Q: What chemical problem does this site pose?

A: The target, an HTH hxlR-type domain-containing protein, presents helices and loops in which greasy side chains lie among charges of both signs. A binder has to cover the hydrophobic patches while leaving nearby polar groups with partners or access to water.

Q: The target sequence is: MYGAVLKIIEMGTTTQIEPKINVRDNRSSCPISTSLEILGDNWSLILIRDLFLERTTFTDFSNSLENISSNILSDRINKLQNFNLINYRLHPNNRKVKQYYLTEAGIELYPVIYDLLIWGTKHLDMKFHPRLNDWYINNKNKNREDSIRCSILGYKKFKSVLLNY

The starting binder, a nanobody, is: QVQLVESGGGLVQPGGSLRLSCVASGFTISGIAMNWFRQAPGKEREFVAGVIDSYGFTYYADSVKGRFTVSRDDAKNTVYLQMNSLKPEDTGVYYCKRNEIPFEPALWGQGTQVTVSS

Predicted complex (target, then binder):
């Protein structure tokens, strides 16, 4: 039973209340440590990044630049789904295919991914993907909060199209 | 180098057809949603059609639904827009776009002109 958690939909607002995610075998009561029980592997945040890239199918995720194996991909999709960060619908053109999408909790990870990108660009001594430089040039003069808000709204618009098809 | 190049535009009479192509270079479109936009003189760019995945999930602006068909050929790294029953209000520059995403800017082609006039 979800208890007193209510889905509150106000006219003209996007605010919703979702059930809290339960992590049973967390190492401590620290929220950072507990979040890493979900996200603290090489793939989970990459999959969330790819969902923000509007990739939706297992096949799409398998074509990522990081070359995730199908066994790892399957495991990580199941993990993210079990922790209510992603969900799916059946593809309208092939009912054997799942189209995955971010939940509200999953969408709220965008600022974490954004800040990780900014931190990495600033502090890592490495050859970055050529398209990262293009992104940086186009976004270096944007306010952080505006950039995040626009990207989240863009994804929510895509999600609405996907789910209302 | 990363780019999108549109082709296939031209002058056509009302009721006619055109097929636009968009060839991607420097990245593979496989697994990436691809879109068409258009811009009429004096107006802002507007969404026309999109194809989300290799399974053919497509969506359209109401103004073109039933007349336009978007498709993709991932082996050729190409997106198509078949435009039928063209109207004067379809006149504009048609752009191929990959949407802005958290880590990469929106990628636009240079555009191809479509003119529908009698």
């Amino acid at each position: 039973m979800y208890g007193a958690v209510l889905k509150i939909i106000e006219m003209g607002t996007t605010t919703q209340i979702e059930p809290k995610i339960n992590v049973r075998d967390n190492r401590s009561s620290c929220p950072i440590s507990t979040s890493l029980e979900i996200l603290g592997d090489n793939w989970s945040l990459i999959l969330i990044r790819d969902l923000f890239l509007e990739r939706t199918t297992f096949t799409d995720f398998s074509n990522s630049l990081e070359n995730i194996s199908s066994n790892i991909l399957s495991d990580r999709i199941n993990k993210l789904q079990n922790f209510n960060l992603i969900n799916y619908r059946l593809h309208p053109n092939n009912r054997k295919v799942k189209q995955y999408y971010l939940t509200e909790a999953g969408i709220e990870l965008y600022p974490v991914i954004y800040d990780l990108l900014i931190w990495g660009t600033k502090h890592l001594d490495m050859k970055f993907h050529p398209r990262l430089n293009d992104w940086y040039i186009n976004n270096k003069n944007k306010n952080r909060e505006d950039s995040i808000r626009c990207s989240i709204l863009g994804y929510k618009k895509f999600k609405s199209v996907l789910l209302n098809y | 180098q990363v780019q999108l190049v549109e082709s296939g535009g031209g002058l056509v009479q009302p009721g006619g057809s055109l097929r636009l192509s968009c060839v991607a270079s420097g990245f593979t479109i496989s697994g990436i949603a691809m879109n068409w936009f258009r811009q009429a003189p004096g107006k802002e760019r507007e969404f026309v059609a999109g194809v989300i995945d290799s399974y053919g999930f497509t969506y359209y602006a109401d103004s073109v639904k039933g007349r336009f068909t978007v498709s993709r050929d991932d082996a050729k790294n190409t997106v198509y827009l078949q435009m039928n029953s063209l109207k004067p209000e379809d006149t504009g520059v048609y752009y191929c776009k990959r949407n802005e995403i958290p880590f990469e800017p929106a990628l636009w082609g240079q555009g191809t002109q479509v003119t529908v006039s009698s």

How are its variants judged?

A: Every structure and outcome here comes from computation rather than measurement. Each variant is built from and compared with the incumbent, the best design so far. Numbering runs sequentially along each chain, without an antibody scheme, and residues belong to the binder unless marked as the target's.

Q: What does p.Thr58Trp do in the binding loop CDR2?

A: It underperforms the starting design by a wide margin in silico. Thr58 only grazes target Tyr165, and the variant has no reliable predicted placement. The bulky indole may be hard to accommodate there.

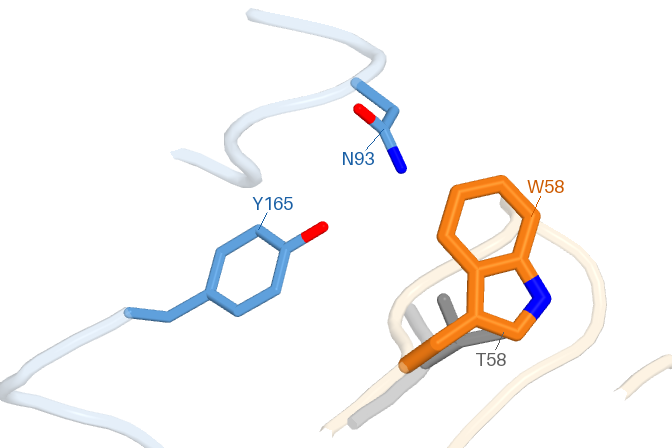
The p.Thr58Trp edit with target Asn93 and Tyr165, showing the old side chain in gray, the new in orange and target residues in blue. These views use one predicted model apiece and draw its polar contacts as dashes; the discussion ignores those that don't recur across predictions.

Q: What about p.Gly31Lys in CDR1 with p.Glu104Val in CDR3?

A: The pair greatly underperforms, leaving the complex uncertain. Gly31 lies at the edge of target Arg55 and Asp60, while Glu104 packs against target Arg131 and forms a salt bridge with it. Valine cannot pair with that charge, though the added lysine could also be responsible.

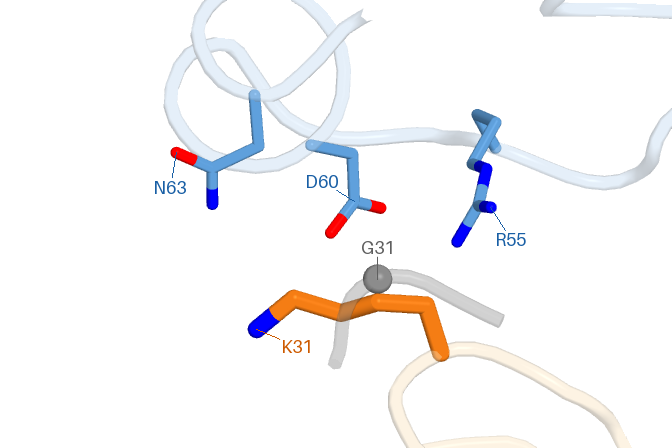
The p.Gly31Lys edit with target Arg55, Asp60 and Asn63.

Q: And p.Ile52Val in CDR2 with p.Ala106Pro in CDR3?

A: This variant outperforms the start in silico and becomes the incumbent. Val52 keeps isoleucine's packing against target Phe158, and position 106 has no steady contact before or after. Elsewhere, Gly31 gains a backbone hydrogen bond to target Arg55, and Asp53 loses its bond to target Gln99. Proline may stiffen CDR3, but neither edit is tested alone.

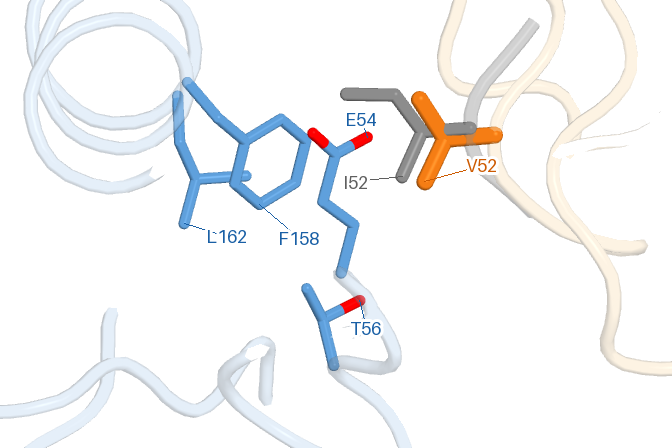
The p.Ile52Val edit with target Glu54, Thr56, Phe158 and Leu162.

Q: How do p.Ser30Ala in CDR1 and p.Glu100Arg in CDR3 fare?

A: They roughly match the incumbent, which stays. Either residue at position 30 just brushes target Asn63. Glu100 rests against target Leu53, whereas Arg100 only skims target Phe52 and Leu53, so the reversed charge finds no evident partner.

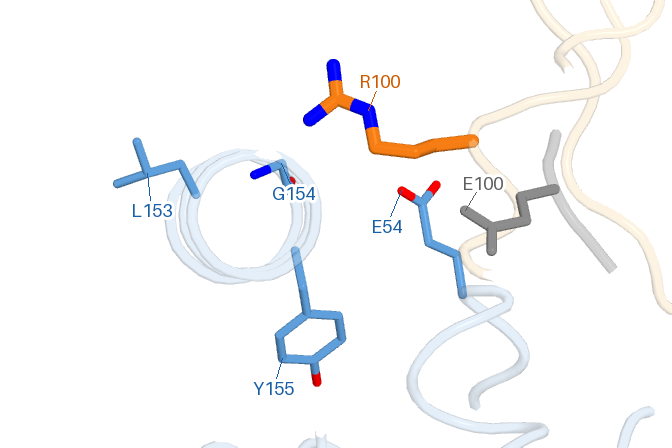
The p.Glu100Arg edit with target Glu54, Leu153, Gly154 and Tyr155, the old binder overlaid on the new pose.

Q: What follows from p.Gly31Lys, p.Ser54Glu and p.Arg98Tyr, one in each CDR?

A: Together they underperform. Lys31 gives up glycine's backbone hydrogen bond to target Arg55 and scarcely reaches target Asp60. Glu54, like serine, grazes target Thr59. Tyr98 removes a positive charge near target Arg131 but makes no steady contact. Tyr59 gains a hydrogen bond to target Glu54 as Asn99 loses one, and Glu100 stops packing against target Leu53. The losses may outweigh the relieved repulsion.

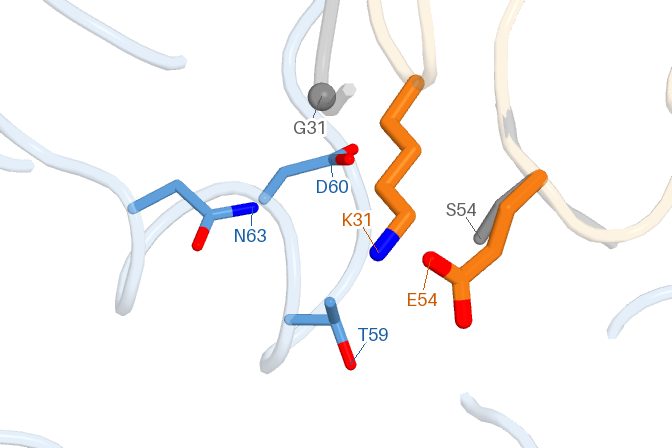
The p.Gly31Lys and p.Ser54Glu edits with target Thr59, Asp60 and Asn63.

Q: Suppose p.Ser30Ala and p.Glu100Arg come with p.Ala33Pro in CDR1?

A: That combination outperforms in silico, and all three edits carry forward. Ala33 has no steady contact, but Pro33 sits against target Glu54. Ala30 still brushes target Asn63, and Arg100 maintains packing with target Leu53. Phe103 gains contact with target Leu117, and Pro105 a backbone hydrogen bond to target Arg131. Since the other two edits are about neutral together, proline appears to make the difference, perhaps by adding surface while restraining the loop.

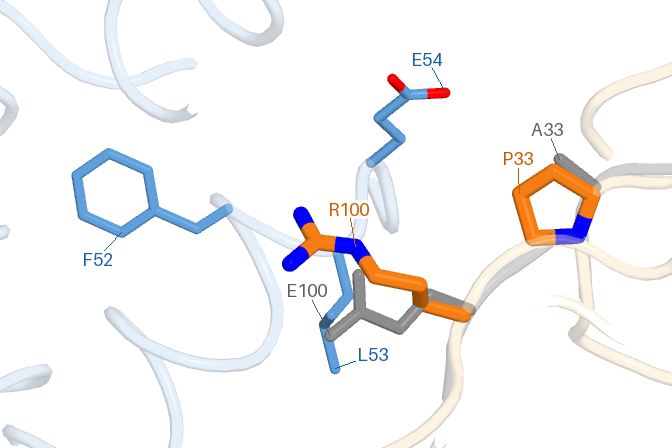
The p.Glu100Arg and p.Ala33Pro edits with target Phe52, Leu53 and Glu54.

Q: What about p.Val52Pro, p.Phe57Tyr and p.Glu104Ile, across CDR2 and CDR3?

A: They underperform severely, with no dependable model of the complex. In the incumbent, Val52 meets target Phe158, and Phe57 nestles among target His91, Pro92, Leu162 and Tyr165. Glu104 hydrogen-bonds to target His129 and pairs with target Arg131. Backbone distortion, a buried hydroxyl or lost polar bonds could each contribute.

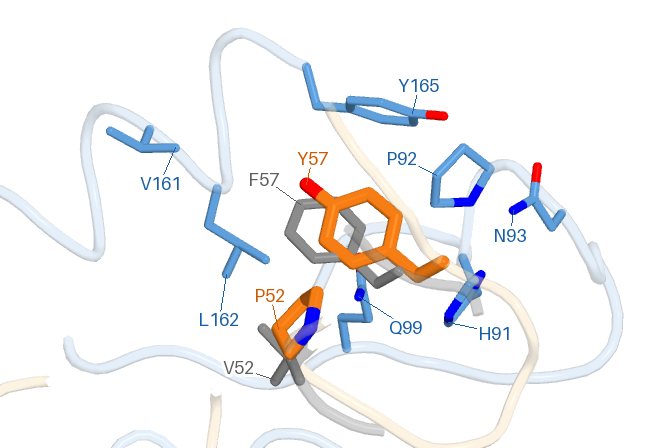
The p.Phe57Tyr and p.Val52Pro edits with target His91, Pro92, Leu162 and Tyr165.

Q: How does p.Asn99Arg in CDR3 compare?

A: It underperforms the incumbent. Asn99 hydrogen-bonds to target Glu54 and the backbone of target Leu53. Arginine instead packs and forms a salt bridge with that glutamate, and bonds to the backbone of target Gly154. Asp53 and Phe103 also gain contacts, while Gly31 loses its bond to target Arg55. With such gains, the contacts do not readily explain the decline.

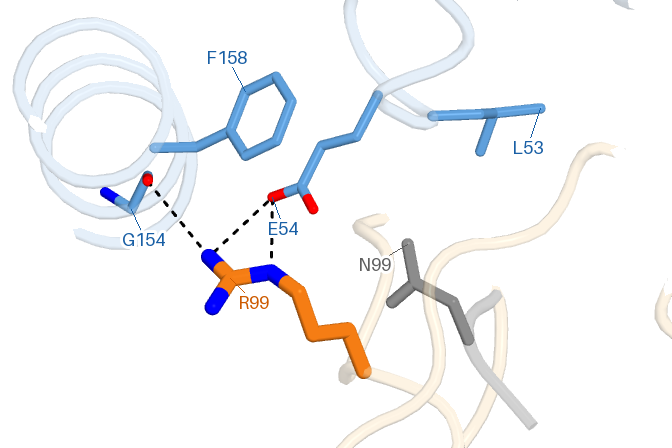
The p.Asn99Arg edit with target Leu53, Glu54, Gly154 and Phe158.

Q: And p.Asp53Asn in CDR2?

A: This edit underperforms sharply in silico. Asp53 lies against target His91 and hydrogen-bonds to it, whereas the variant cannot be placed with confidence. Asparagine is nearly the same size, which suggests that the carboxylate's charge or its paired acceptor oxygens matter.

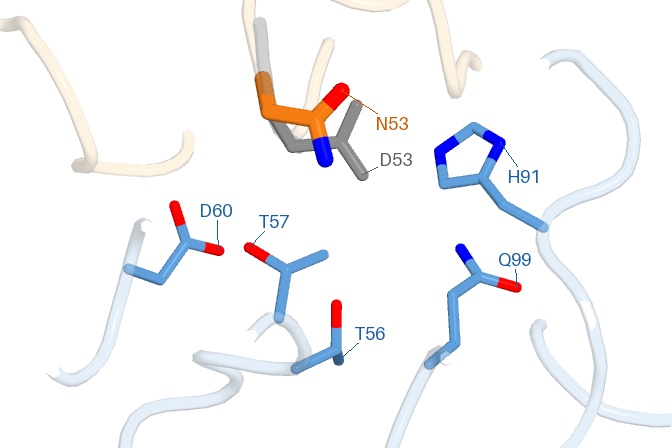
The p.Asp53Asn edit, overlaid on the earlier pose, with target Thr57, Asp60, His91 and Gln99.

Q: What happens with p.Gly31Ser and p.Phe57His?

A: The variant underperforms heavily, and its position is unresolved. Gly31's backbone bond to target Arg55 may depend on glycine's flexibility, and polar histidine may suit Phe57's niche by target Pro92 and Leu162 poorly. The two effects cannot be separated.

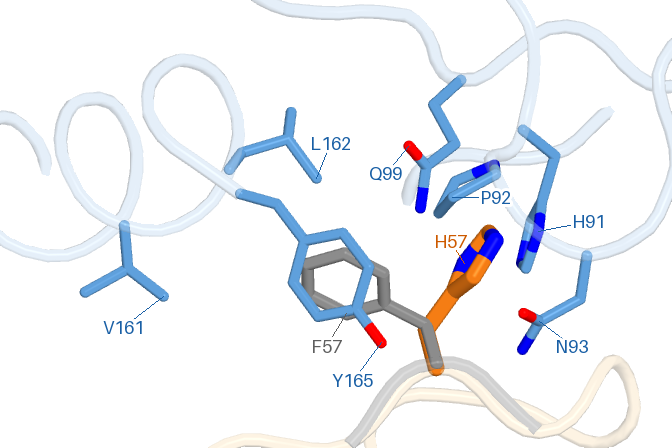
The p.Phe57His edit, overlaid on the earlier pose, with target His91, Pro92, Leu162 and Tyr165.

Q: What does p.Phe103Thr do in CDR3?

A: It outperforms in silico, giving a new incumbent. Phe103 packs against target Arg49, Ile113 and Leu117, while Thr103 meets target Leu65 instead. Arg100 and Pro106 now reach target Trp135. Target Arg131 loses its packing with Glu104 and its bond with Pro105, but also escapes the like charge of Arg98. The smaller residue seems to let the whole loop settle differently.

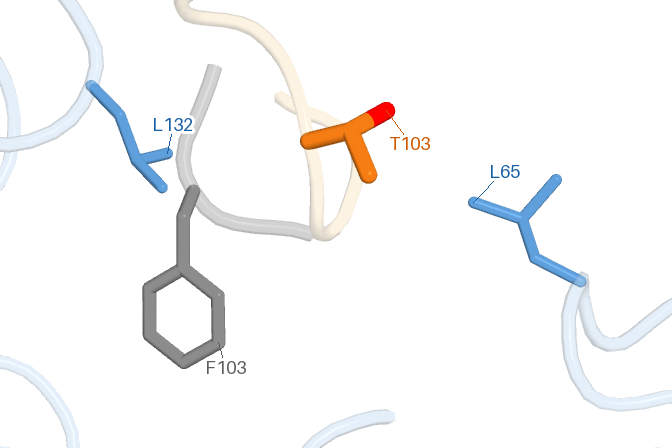
The p.Phe103Thr edit with target Leu65 and Leu132, the old binder overlaid on the new pose.

Q: How about p.Tyr55Asp with p.Tyr59Lys, both in CDR2?

A: They greatly underperform, yielding no trustworthy pose. Tyr55 packs against target Thr57, His91 and Val97, hydrogen-bonds to target Thr59 and makes a backbone bond to target Asn93. Tyr59 covers target Val161. Charged side chains are costly to bury and probably replace these rings poorly.

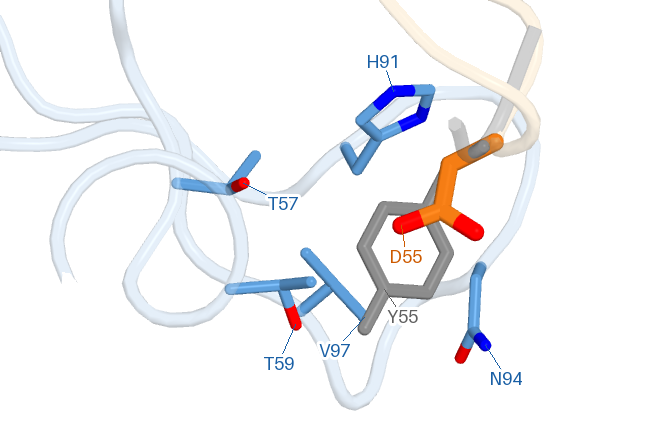
The p.Tyr55Asp edit, overlaid on the earlier pose, with target Thr57, Thr59, His91 and Val97.

Q: And p.Tyr55Ile with the CDR3 edits p.Pro102Val and p.Pro105Leu?

A: By a large margin, this variant underperforms. Ile55 retains contact with target His91 and Val97 but has no hydroxyl for target Thr59. Val102 trades target Arg49, Leu53 and Leu65 for Leu117, and Leu105 trades target His129 for Asp134. Leu107 gains packing while Arg100, Thr103 and Glu104 lose some. The prolines may hold CDR3 in shape, although no edit is isolated.

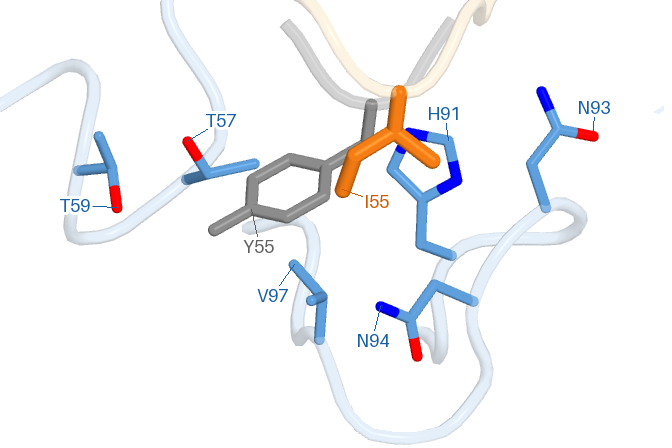
The p.Tyr55Ile edit with target Thr59, His91, Asn93 and Val97.

Q: What comes of p.Thr58Tyr with p.Thr103Ile?

A: The pair underperforms badly in silico. Tyr58 turns a faint contact with target Tyr165 into a backbone hydrogen bond, and Ile103 keeps target Leu65 while adding target His129. However, Arg100 and Pro106 both leave target Trp135, so the local gains may come at the expense of the loop's wider fit.

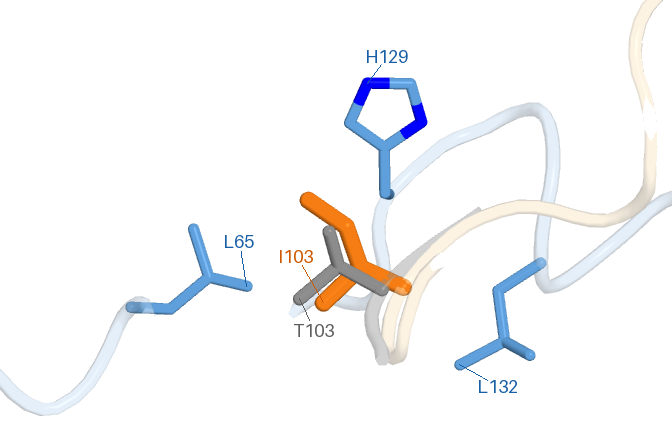
The p.Thr103Ile edit with target Leu65, His129 and Leu132.

Q: What about p.Asp53Tyr and p.Arg100Leu?

A: They underperform drastically, and no convincing complex emerges. Asp53 packs against target Thr57 and bonds to target His91, despite the nearby like charge of target Asp60. Arg100 spans target Leu53 and Trp135. Tyrosine may crowd the first site, and leucine may be too short for the second.

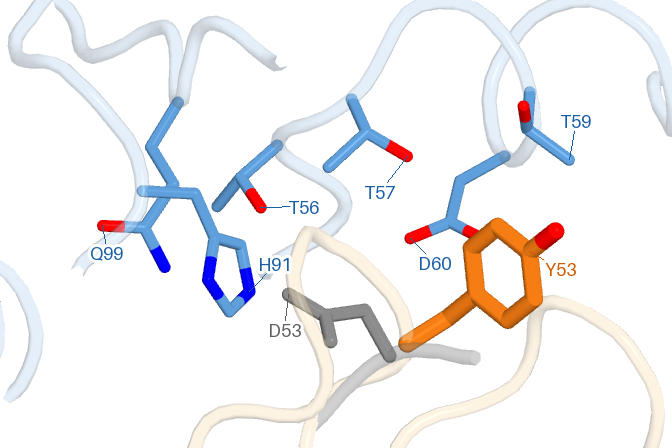
The p.Asp53Tyr edit, overlaid on the earlier pose, with target Thr57, Asp60 and His91.

Q: How do p.Val52Phe, p.Tyr55His and p.Thr58Phe fare?

A: This CDR2 variant strongly underperforms, with its placement in doubt. The phenylalanines add bulk where small residues border target Phe158 and Tyr165, and histidine probably cannot match tyrosine's reach to target Thr59. Any of these could disturb the fit.

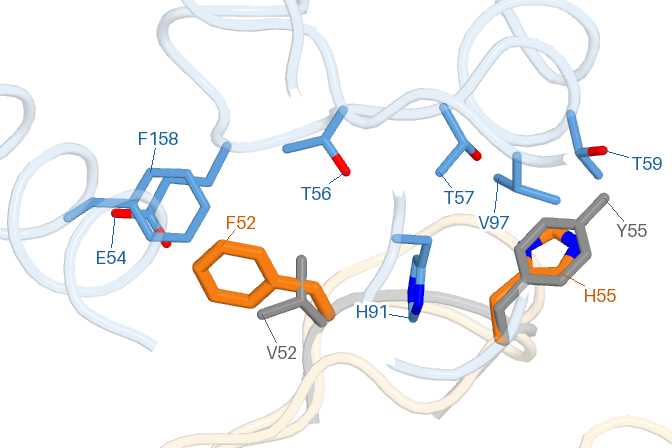
The p.Tyr55His and p.Val52Phe edits, overlaid on the earlier pose, with target Thr59, His91, Val97 and Phe158.

Q: And p.Tyr55Asn, p.Phe57Leu and p.Thr58Ser?

A: In silico they underperform by far, without a reliable pose. Thr58 hardly touches target Tyr165, but the rings at 55 and 57 cover target His91, Pro92, Val97 and Leu162. Smaller side chains plausibly leave that surface underfilled.

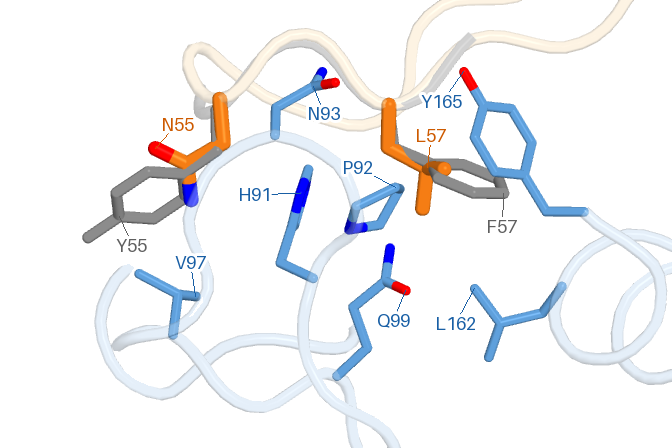
The p.Phe57Leu and p.Tyr55Asn edits, overlaid on the earlier pose, with target His91, Pro92, Val97 and Leu162.

Q: What do p.Pro33Ala, p.Asp53Trp and p.Phe57Glu do?

A: They underperform severely, and the new contacts cannot be read with confidence. The edits remove the proline ring from target Glu54, replace a compact partner of target His91 with a bulky one, and put charge where phenylalanine meets target Pro92, Leu162 and Tyr165. Each is a plausible liability.

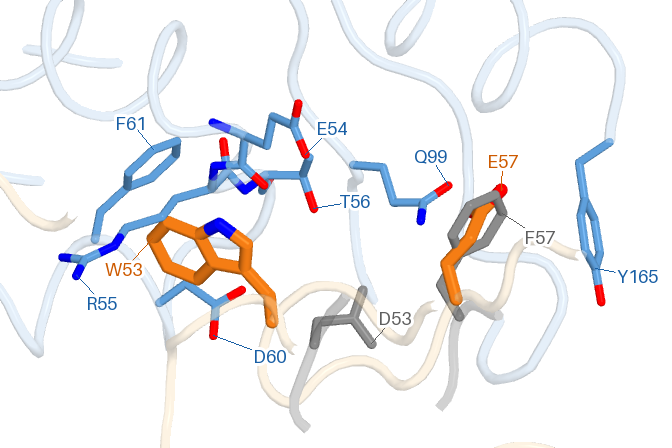
The p.Phe57Glu and p.Asp53Trp edits, overlaid on the earlier pose, with target Thr56, Asp60, Gln99 and Tyr165.

Q: Which design is best overall?

A: It is the one carrying p.Ser30Ala, p.Ala33Pro, p.Ile52Val, p.Glu100Arg, p.Phe103Thr and p.Ala106Pro. It far outperforms the start in silico, and its interface is predicted with confidence.

Its sequence is: QVQLVESGGGLVQPGGSLRLSCVASGFTIAGIPMNWFRQAPGKEREFVAGVVDSYGFTYYADSVKGRFTVSRDDAKNTVYLQMNSLKPEDTGVYYCKRNRIPTEPPLWGQGTQVTVSS

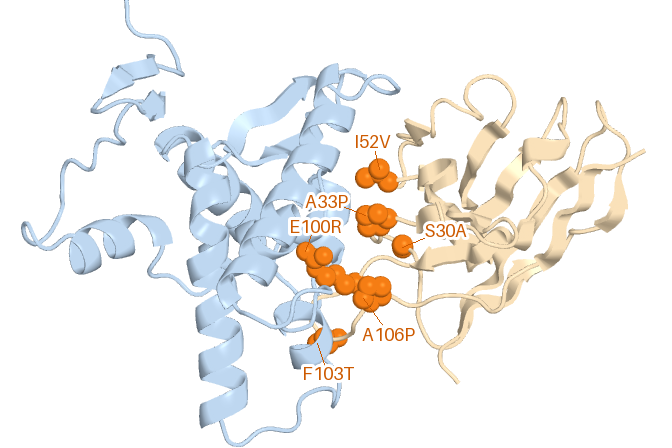
The final complex, with the target pale blue, the binder pale orange and side chains that differ from the start as orange spheres.

Q: What does this target want from a binder?

A: In CDR2, the predictions favor compact, hydrophobic Val52 against target Phe158, the Asp53 carboxylate beside target His91, Tyr55 for both packing and hydrogen bonding, and nonpolar, aromatic Phe57 against target Pro92, Leu162 and Tyr165. The case for Asp53 is the most direct, since the others change only alongside further edits.

Around target Glu54 and Arg55, they favor Gly31, Pro33 and the short, neutral Asn99. Further along CDR3, they favor small Thr103 against target Leu65, within a proline-rich loop that brings Arg100, Pro105 and Pro106 onto target Trp135.

They disfavor replacing Asp53 or the CDR2 rings, arginine at 99, and large aromatics at 58. An added salt bridge or hydrogen bond is no guarantee of better predicted binding, so each edit is best judged by the fit of the whole interface.